# Antibody Fv substitutions against the bacterial transcriptional regulator GltC

Target sequence: MDLRQLEYIVEIAEEKNITKAAKKLYITQSALNQTLLKLEKEIGEPLFERSKLNLYLTEIGKIYVEEAKKILEIKKKHMKKLMR

Starting Fv, with heavy and light chains each numbered sequentially: VH: DVQLQESGPSLVKPSQTLSLTCSVTGDSITRGDWSWIRKFPGNRLEYMGYVTNEGKTGYNPSLKSRISITRDTSKNQYYLDLNSVTTEDTATYYCANLNRGYWGQGTLVTVSA VL: DIVLTQSPATLSVTPGNSVSLSCRASQSVDQDLHWYQQKSHESPRLLIKYAFMRHSGIPSRFRGRGRGTRFRLSINSVETEDFGMYFCQQDLTLIDTFGGGTKLEIK

Modelled complex:
């Protein structure tokens, strides 16, 4: 599990748009999309459903994002303790 | 299992409207995007248009306002209307959900006098 | 409009041999390129999504590669059931486009 992957997926979910998420993450849309597709292949299930006009979380995607946010919050708290 | 089935006339006269129904079982047409595709003699595929999970539509410009896609969520069906047909509209018509890989069996529509 | 050009138009192969089918896009579609098989009198069957991801139930002898404008579908050790038409499709644009197809036939 790569913590950067978690950040990427959470950002896609928040922006509901891969291009906007990539801009905010300072990477290319193509790199972010490739990361998403690789992760979905590893899980064996899509995390997002790509509609013509919108991007939606699947049920698996909702679970993934909820757990990813918890993991990222734990990391943030540990880093604060270390920097004090 | 998800099944898609096209229904409608197999013969339509020039200048008339071609009307087809896609009946979907095993999934809701309010989930994902649903499309019409046709295959001409000679195996050329043409994407005709879509209706989204929210009911918004988009159409291939090549069909130039001749096309309309509608749906009835209570029947779990969506529809194709193609106006002012000519013999060049003779094709096998498919309904599909391309993202999930669902295709109907296809129905041959011949436009002939 | 993004034009997909498939080659060759027809590919004759003896069962057991391997083949590679080409799809070229007129402009980049990144990885929004998908592959279908259509046998005579059947509906298209989704093989590969996003250039490389086999759809559920697709045998491992089917493999996809590519990104941008050049894509290939490989079939290792072709079986008699594999003969038919193969199409690539892009959905980067709202209105999808399909390639002209490659006919895979017995040699």
């Amino acid at each position: 599990m790569d913590l950067r992957q978690l950040e990427y997926i959470v950002e896609i979910a928040e922006e509901k748009n891969i291009t906007k998420a990539a801009k905010k993450l300072y990477i290319t849309q193509s790199a972010l999309n490739q990361t998403l597709l690789k992760l979905e292949k590893e899980i064996g299930e899509p995390l997002f459903e790509r509609s013509k006009l919108n991007l939606y979380l699947t049920e698996i995607g909702k679970i993934y994002v909820e757990e990813a946010k918890k993991i990222l919050e734990i990391k943030k708290k540990h880093m604060k303790k270390l920097m004090r | 299992d998800v099944q898609l089935q096209e229904s409608g006339p197999s013969l339509v006269k020039p200048s008339q409207t071609l009307s087809l129904t896609c009946s979907v079982t095993g999934d809701s047409i309010t989930r994902g995007d649903w499309s019409w595709i046709r295959k001409f003699p000679g195996n050329r595929l043409e994407y005709m248009g879509y209706v989204t999970n929210e009911g918004k539509t988009g159409y291939n410009p090549s069909l130039k306002s001749r096309i309309s896609i509608t749906r009835d969520t209570s029947k779990n069906q969506y529809y194709l209307d193609l106006n002012s047909v000519t013999t060049e509209d003779t094709a096998t018509y498919y309904c599909a959900n391309l993202n999930r890989g669902y295709w109907g069996q296809g129905t041959l529509v011949t436009v002939s006098a | 409009d993004i034009v997909l050009t498939q080659s060759p138009a027809t590919l004759s192969v003896t069962p057991g041999n391997s083949v590679s089918l080409s799809c070229r896009a007129s402009q980049s579609v990144d990885q929004d390129l998908h592959w279908y098989q259509q046998k005579s009198h059947e509906s298209p069957r989704l093989l590969i999504k996003y250039a490389f991801m086999r759809h559920s139930g697709i045998p491992s002898r089917f493999r996809g590669r590519g990104r941008g404008t050049r894509f290939r579908l490989s079939i290792n050790s072709v079986e008699t059931e594999d003969f038919g038409m193969y199409f690539c499709q892009q959905d980067l644009t709202l209105i999808d486009t399909f390639g002209g197809g490659t006919k895979l036939e017995i040699k």

The structures and the effects of all substitutions were computed rather than measured.

## Heavy K56M / light Y50F

This mutant was predicted to bind worse than the starting design, which remained the incumbent. Heavy K56 in CDR-H2 had rested against target L53, and light Y50 in CDR-L2 against target L37 and R50. The substitutions removed a charge and a hydroxyl, but the mutant could not be placed reliably, leaving the cause unclear.

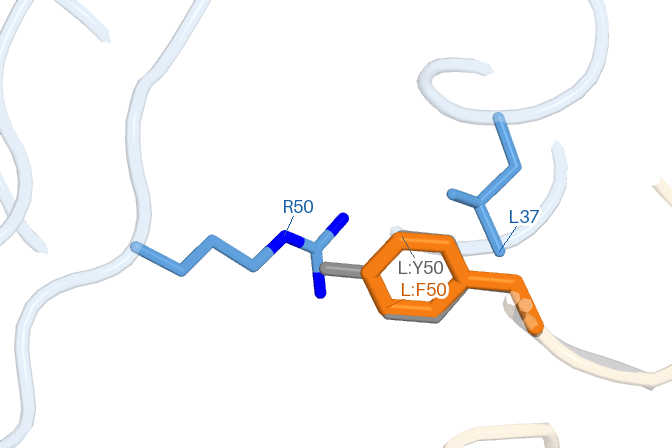
Light Y50F is overlaid on the earlier design's pose near target L37 and R50, with the old side chain gray, the new one orange and the target's residues blue. Throughout, dashed lines are the polar contacts of just the one model drawn; only those that persist from model to model count as bonds in the text.

## Light F52W/T93E

Predicted affinity was essentially unchanged, and the incumbent stayed. Light F52 in CDR-L2 had lain against L37 and K41 of a target helix, whereas the larger tryptophan met K38. Position 93 in CDR-L3 only grazed target K52 with either side chain. Hydrogen bonds were gained and lost elsewhere, perhaps offsetting one another.

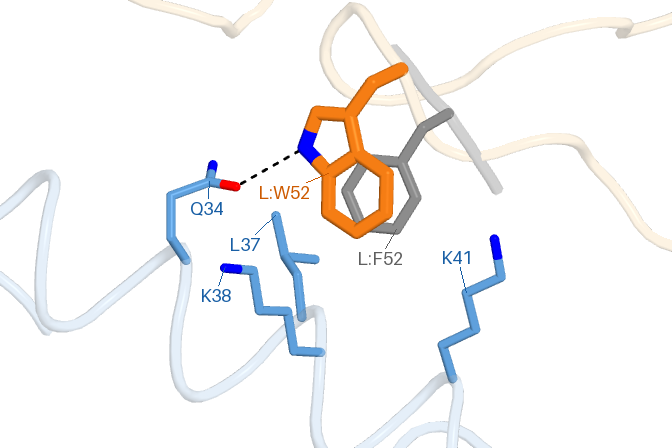
Light F52W is shown with target Q34, L37, K38 and K41.

## Light D32I/Y50S

These substitutions were predicted to be harmful and were dropped. Light D32 in CDR-L1 had sat at the fringe of target N33 and R50. Isoleucine removed its charge, while serine removed the light Y50 ring that covered target L37 and R50. Either loss could have mattered, but no dependable pose emerged.

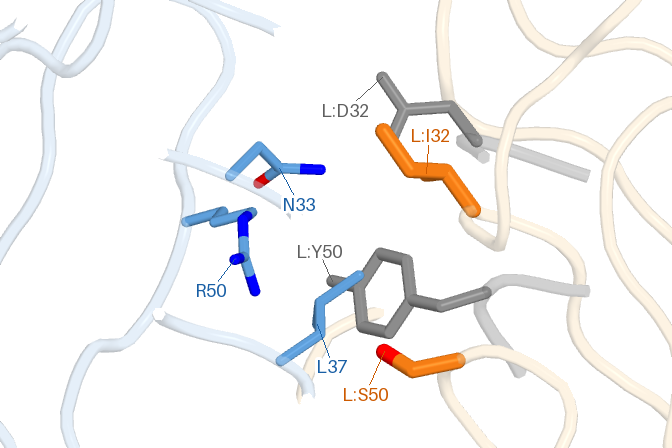
Light Y50S and D32I are shown with target N33, L37 and R50.

## Heavy Y50N / light D32Y

Predicted affinity decreased sharply, so the incumbent stood. Heavy Y50 in CDR-H2 had supported target K52, a role the small, polar asparagine seemed ill suited to fill. Tyrosine at light 32 added bulk near target N33 and R50. With the mutant's placement uncertain, neither explanation could be checked.

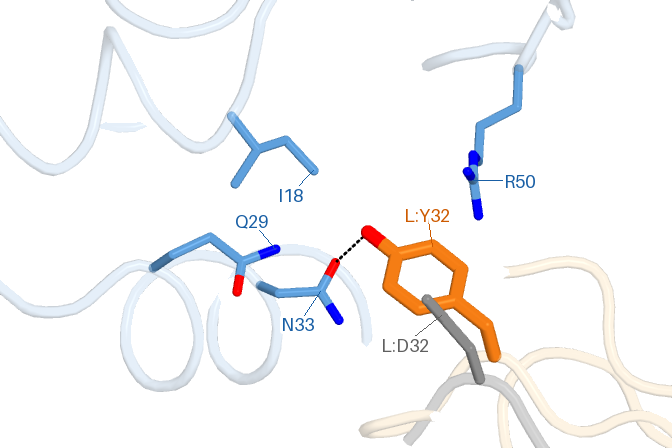
Light D32Y is shown with target I18, Q29, N33 and R50.

## Heavy R100N / light Q31L

The mutant was predicted to bind better and became the incumbent. Light Q31 in CDR-L1 had contacted target L37; leucine lay against both Q34 and L37, plausibly a better match for that partly nonpolar helix face. In CDR-H3, heavy R100N gave up a salt bridge to target E49, and heavy N99 lost its hydrogen bond to the target R50 backbone. The bridge was thus dispensable here, although neither substitution could be credited alone.

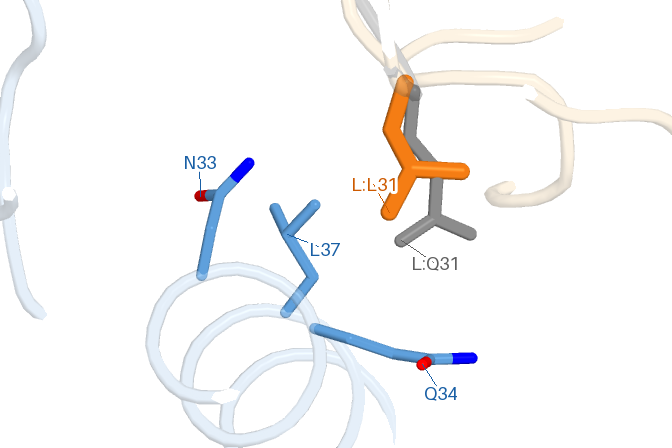
Light Q31L is shown with target N33, Q34 and L37.

## Heavy G32K / light F52L

This pair was predicted to be harmful and was not kept. The light F52 ring had spanned target L37, K38 and K41, whereas leucine merely brushed Q34. Lysine at heavy 32 in CDR-H1 engaged target E49 no more than glycine had. Lost coverage of the helix was a likely cause.

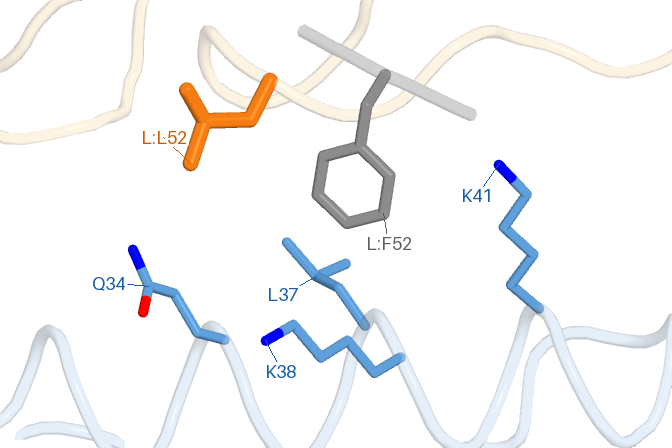
Light F52L is shown with target Q34, L37, K38 and K41.

## Heavy T52V/N53P

Predicted affinity increased, and both CDR-H2 substitutions were carried forward. Valine, shaped like threonine but nonpolar, kept the contact with target L53 and added K52. Proline surrendered a hydrogen bond to target Y56, yet may have stiffened the binder's loop favorably. Heavy E54 gained a hydrogen bond to target N54, and heavy N99 regained its bond to the target R50 backbone.

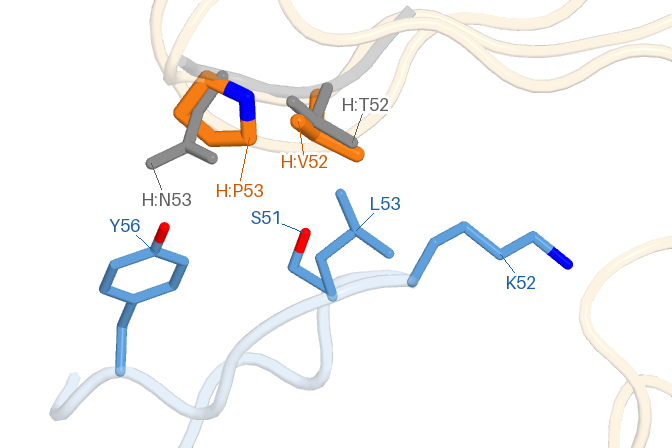
Heavy T52V and N53P are shown with target S51, K52, L53 and Y56.

## Heavy E54Y / light Y50P

The mutant was predicted to bind much worse and was discarded. Heavy E54 in CDR-H2 had hydrogen-bonded to target N54 and Y56, an arrangement tyrosine was unlikely to reproduce. Proline removed the light Y50 ring from target L37 and R50 and could have distorted CDR-L2. No trustworthy pose was available to test these ideas.

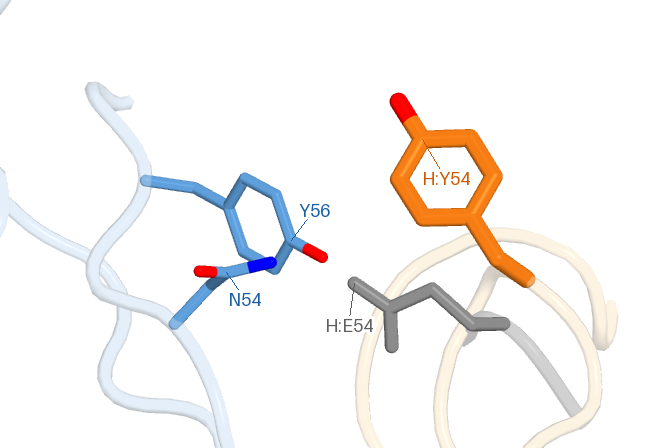
Heavy E54Y is shown with target N54 and Y56.

## Heavy V52T/N99D

A large decrease in predicted affinity left the incumbent in place. Restoring threonine at heavy 52 kept the contact with target L53 but lost K52. Aspartate at heavy 99 lacked asparagine's side-chain donor, and the hydrogen bond to the target R50 backbone disappeared. Its negative charge near target E49 may have added repulsion.

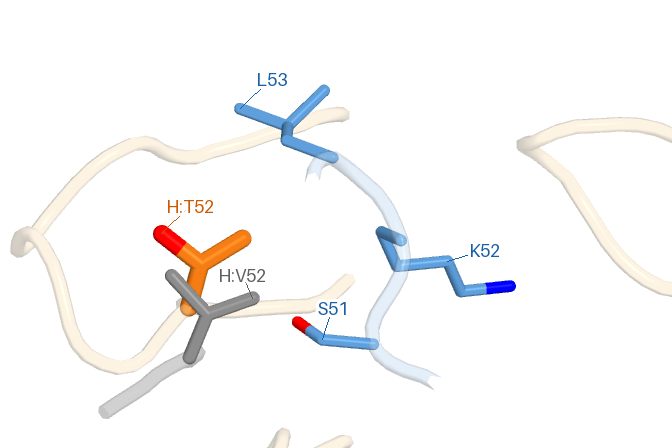
Heavy V52T is shown with target S51, K52 and L53.

## Light D30Y/F52R

These substitutions were predicted to be harmful, and neither was retained. Light D30 in CDR-L1 had hydrogen-bonded to target S30; tyrosine leaned on Q29 instead. Arginine at light 52 traded contact with target L37, K38 and K41 for a hydrogen bond to Q34. Light L31 also left target L37, and light framework residue R67 lost its bonds to target S30, suggesting a looser hold on the helix.

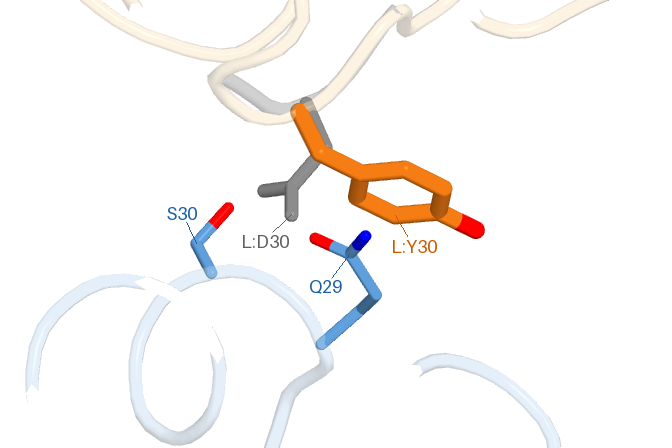
Light D30Y is shown near target Q29 and S30, with the old binder overlaid on the new pose.

## Heavy Y50W / light M53I

The pair was predicted to be helpful and gave a new incumbent. The broader tryptophan reached target L53 as well as K52, and heavy P53 settled against target Y56. In CDR-L2, isoleucine kept methionine's contacts with target L37 and K41 but not E40. Wider coverage of the target loop, a less flexible side chain on the helix, or both may have contributed.

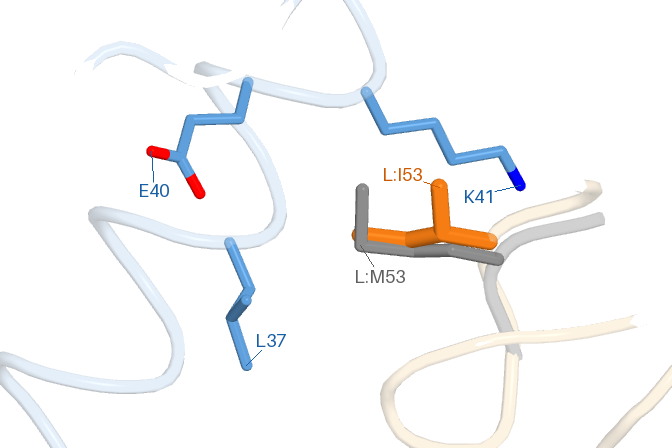
Light M53I is shown with target L37, E40 and K41.

## Heavy V52R/N100K

Predicted affinity decreased greatly, and the mutant was set aside. Arginine made hydrogen bonds to target S51 and Y56 but lost valine's contact with K52. Meanwhile, heavy E54 lost its bonds to target N54 and Y56, and heavy P53 left Y56, so the long side chain appeared to displace its neighbors. Lysine at heavy 100 formed no salt bridge with target E49.

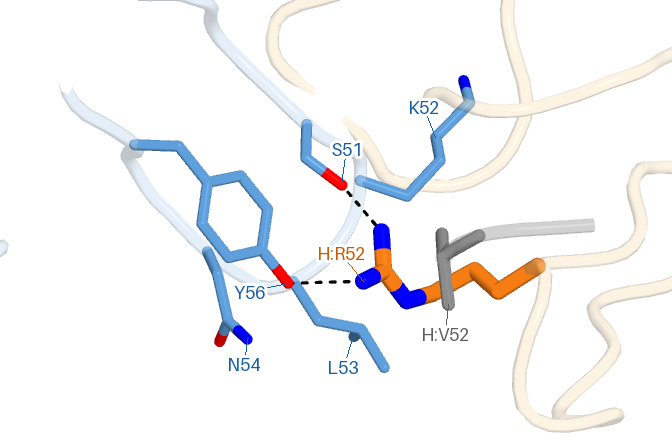
Heavy V52R is shown with target S51, K52, L53, N54 and Y56.

## Heavy W50Y / light L31F

Together these were predicted to be harmless, but the incumbent was kept. Tyrosine at heavy 50 retained target K52 and released L53, while phenylalanine at light 31 covered target Q34 and L37 as leucine had. Tryptophan was therefore not essential, although phenylalanine might have compensated for its loss.

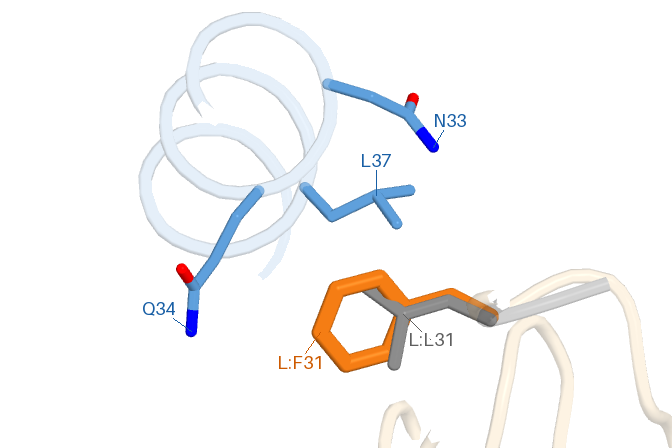
Light L31F is shown with target N33, Q34 and L37.

## Light D30S/D91Y

This mutant was predicted to bind far worse and was rejected. Serine hydrogen-bonded to target Q29 instead of S30. Tyrosine in CDR-L3 pressed against target K52, which aspartate had only skimmed, but removed a negative charge near that lysine. Light F52, I53 and R67 lost contact with target K41, L37 and Q34, respectively, possibly outweighing the new contacts around K52.

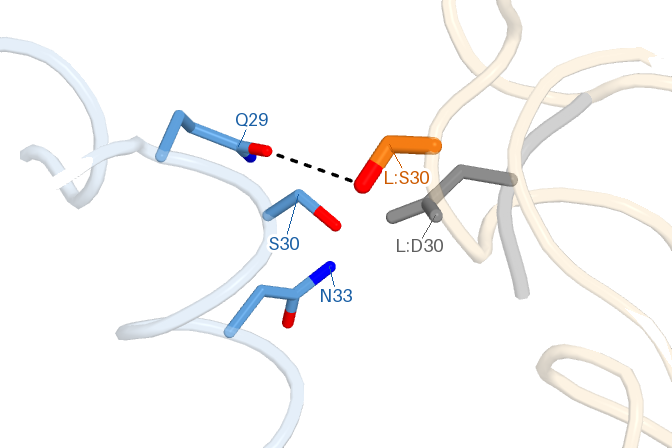
Light D30S is shown with target Q29, S30 and N33.

## Heavy E54T / light I53Y

The substitutions were predicted to be very harmful, and the incumbent remained. The shorter threonine lost the hydrogen bonds to target N54 and Y56. Tyrosine at light 53 kept target L37 but lost K41, and light F52 slipped from target K38. Both the loop and helix contacts had eroded, so either substitution could have been responsible.

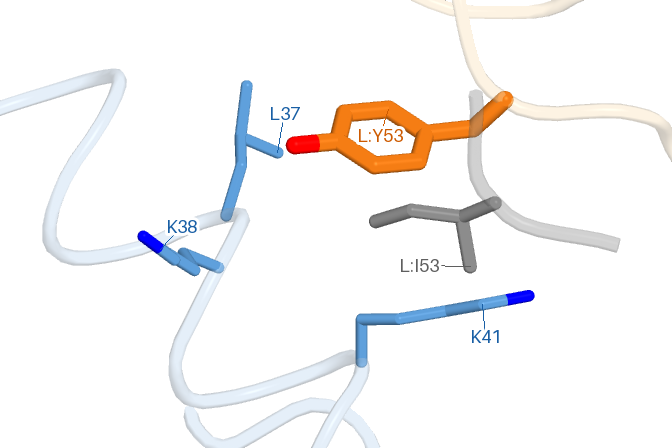
Light I53Y is shown with target L37, K38 and K41.

## What the predictions favored

The best design carried heavy Y50W/T52V/N53P/R100N and light Q31L/M53I. It had a confidently modelled interface and was predicted to bind far better than the start.

Final sequence: VH: DVQLQESGPSLVKPSQTLSLTCSVTGDSITRGDWSWIRKFPGNRLEYMGWVVPEGKTGYNPSLKSRISITRDTSKNQYYLDLNSVTTEDTATYYCANLNNGYWGQGTLVTVSA VL: DIVLTQSPATLSVTPGNSVSLSCRASQSVDLDLHWYQQKSHESPRLLIKYAFIRHSGIPSRFRGRGRGTRFRLSINSVETEDFGMYFCQQDLTLIDTFGGGTKLEIK

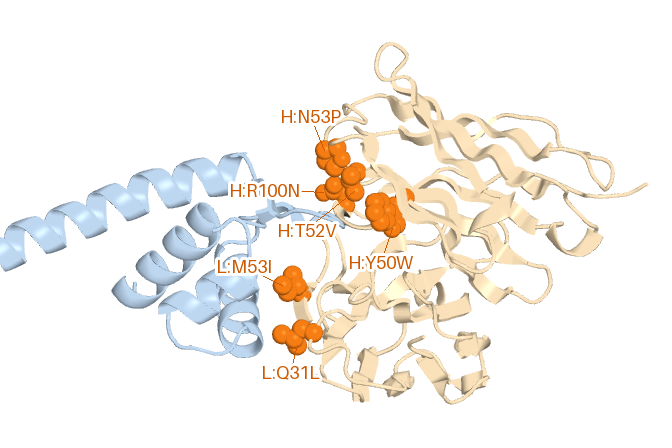
The whole final complex is shown with the target pale blue, the binder pale orange and the side chains that differ from the start as orange spheres.

On the target helix around L37, the predictions favored nonpolar coverage: leucine or phenylalanine at light 31, tyrosine at light 50, a large aromatic at light 52 and isoleucine at light 53. Light D30 and R67 supplied hydrogen bonds to target S30.

At the target's K52–L53 loop, they favored an aromatic at heavy 50 and a compact valine at heavy 52, beside proline at heavy 53. Polar partners surrounded this patch. Heavy E54 bonded to target N54 and Y56, and heavy N99 to the target R50 backbone. Heavy D33 bonded to target S51, and light D96 formed a salt bridge with target K52, though neither binder residue was varied.

Because substitutions came in pairs, individual effects remained inferences. With that caution, the predictions argued against replacing light D30, light Y50 or heavy E54, removing the ring at light 52, or placing arginine at heavy 52 or aspartate at heavy 99. They gave no reason to pursue target E49 with a positive charge.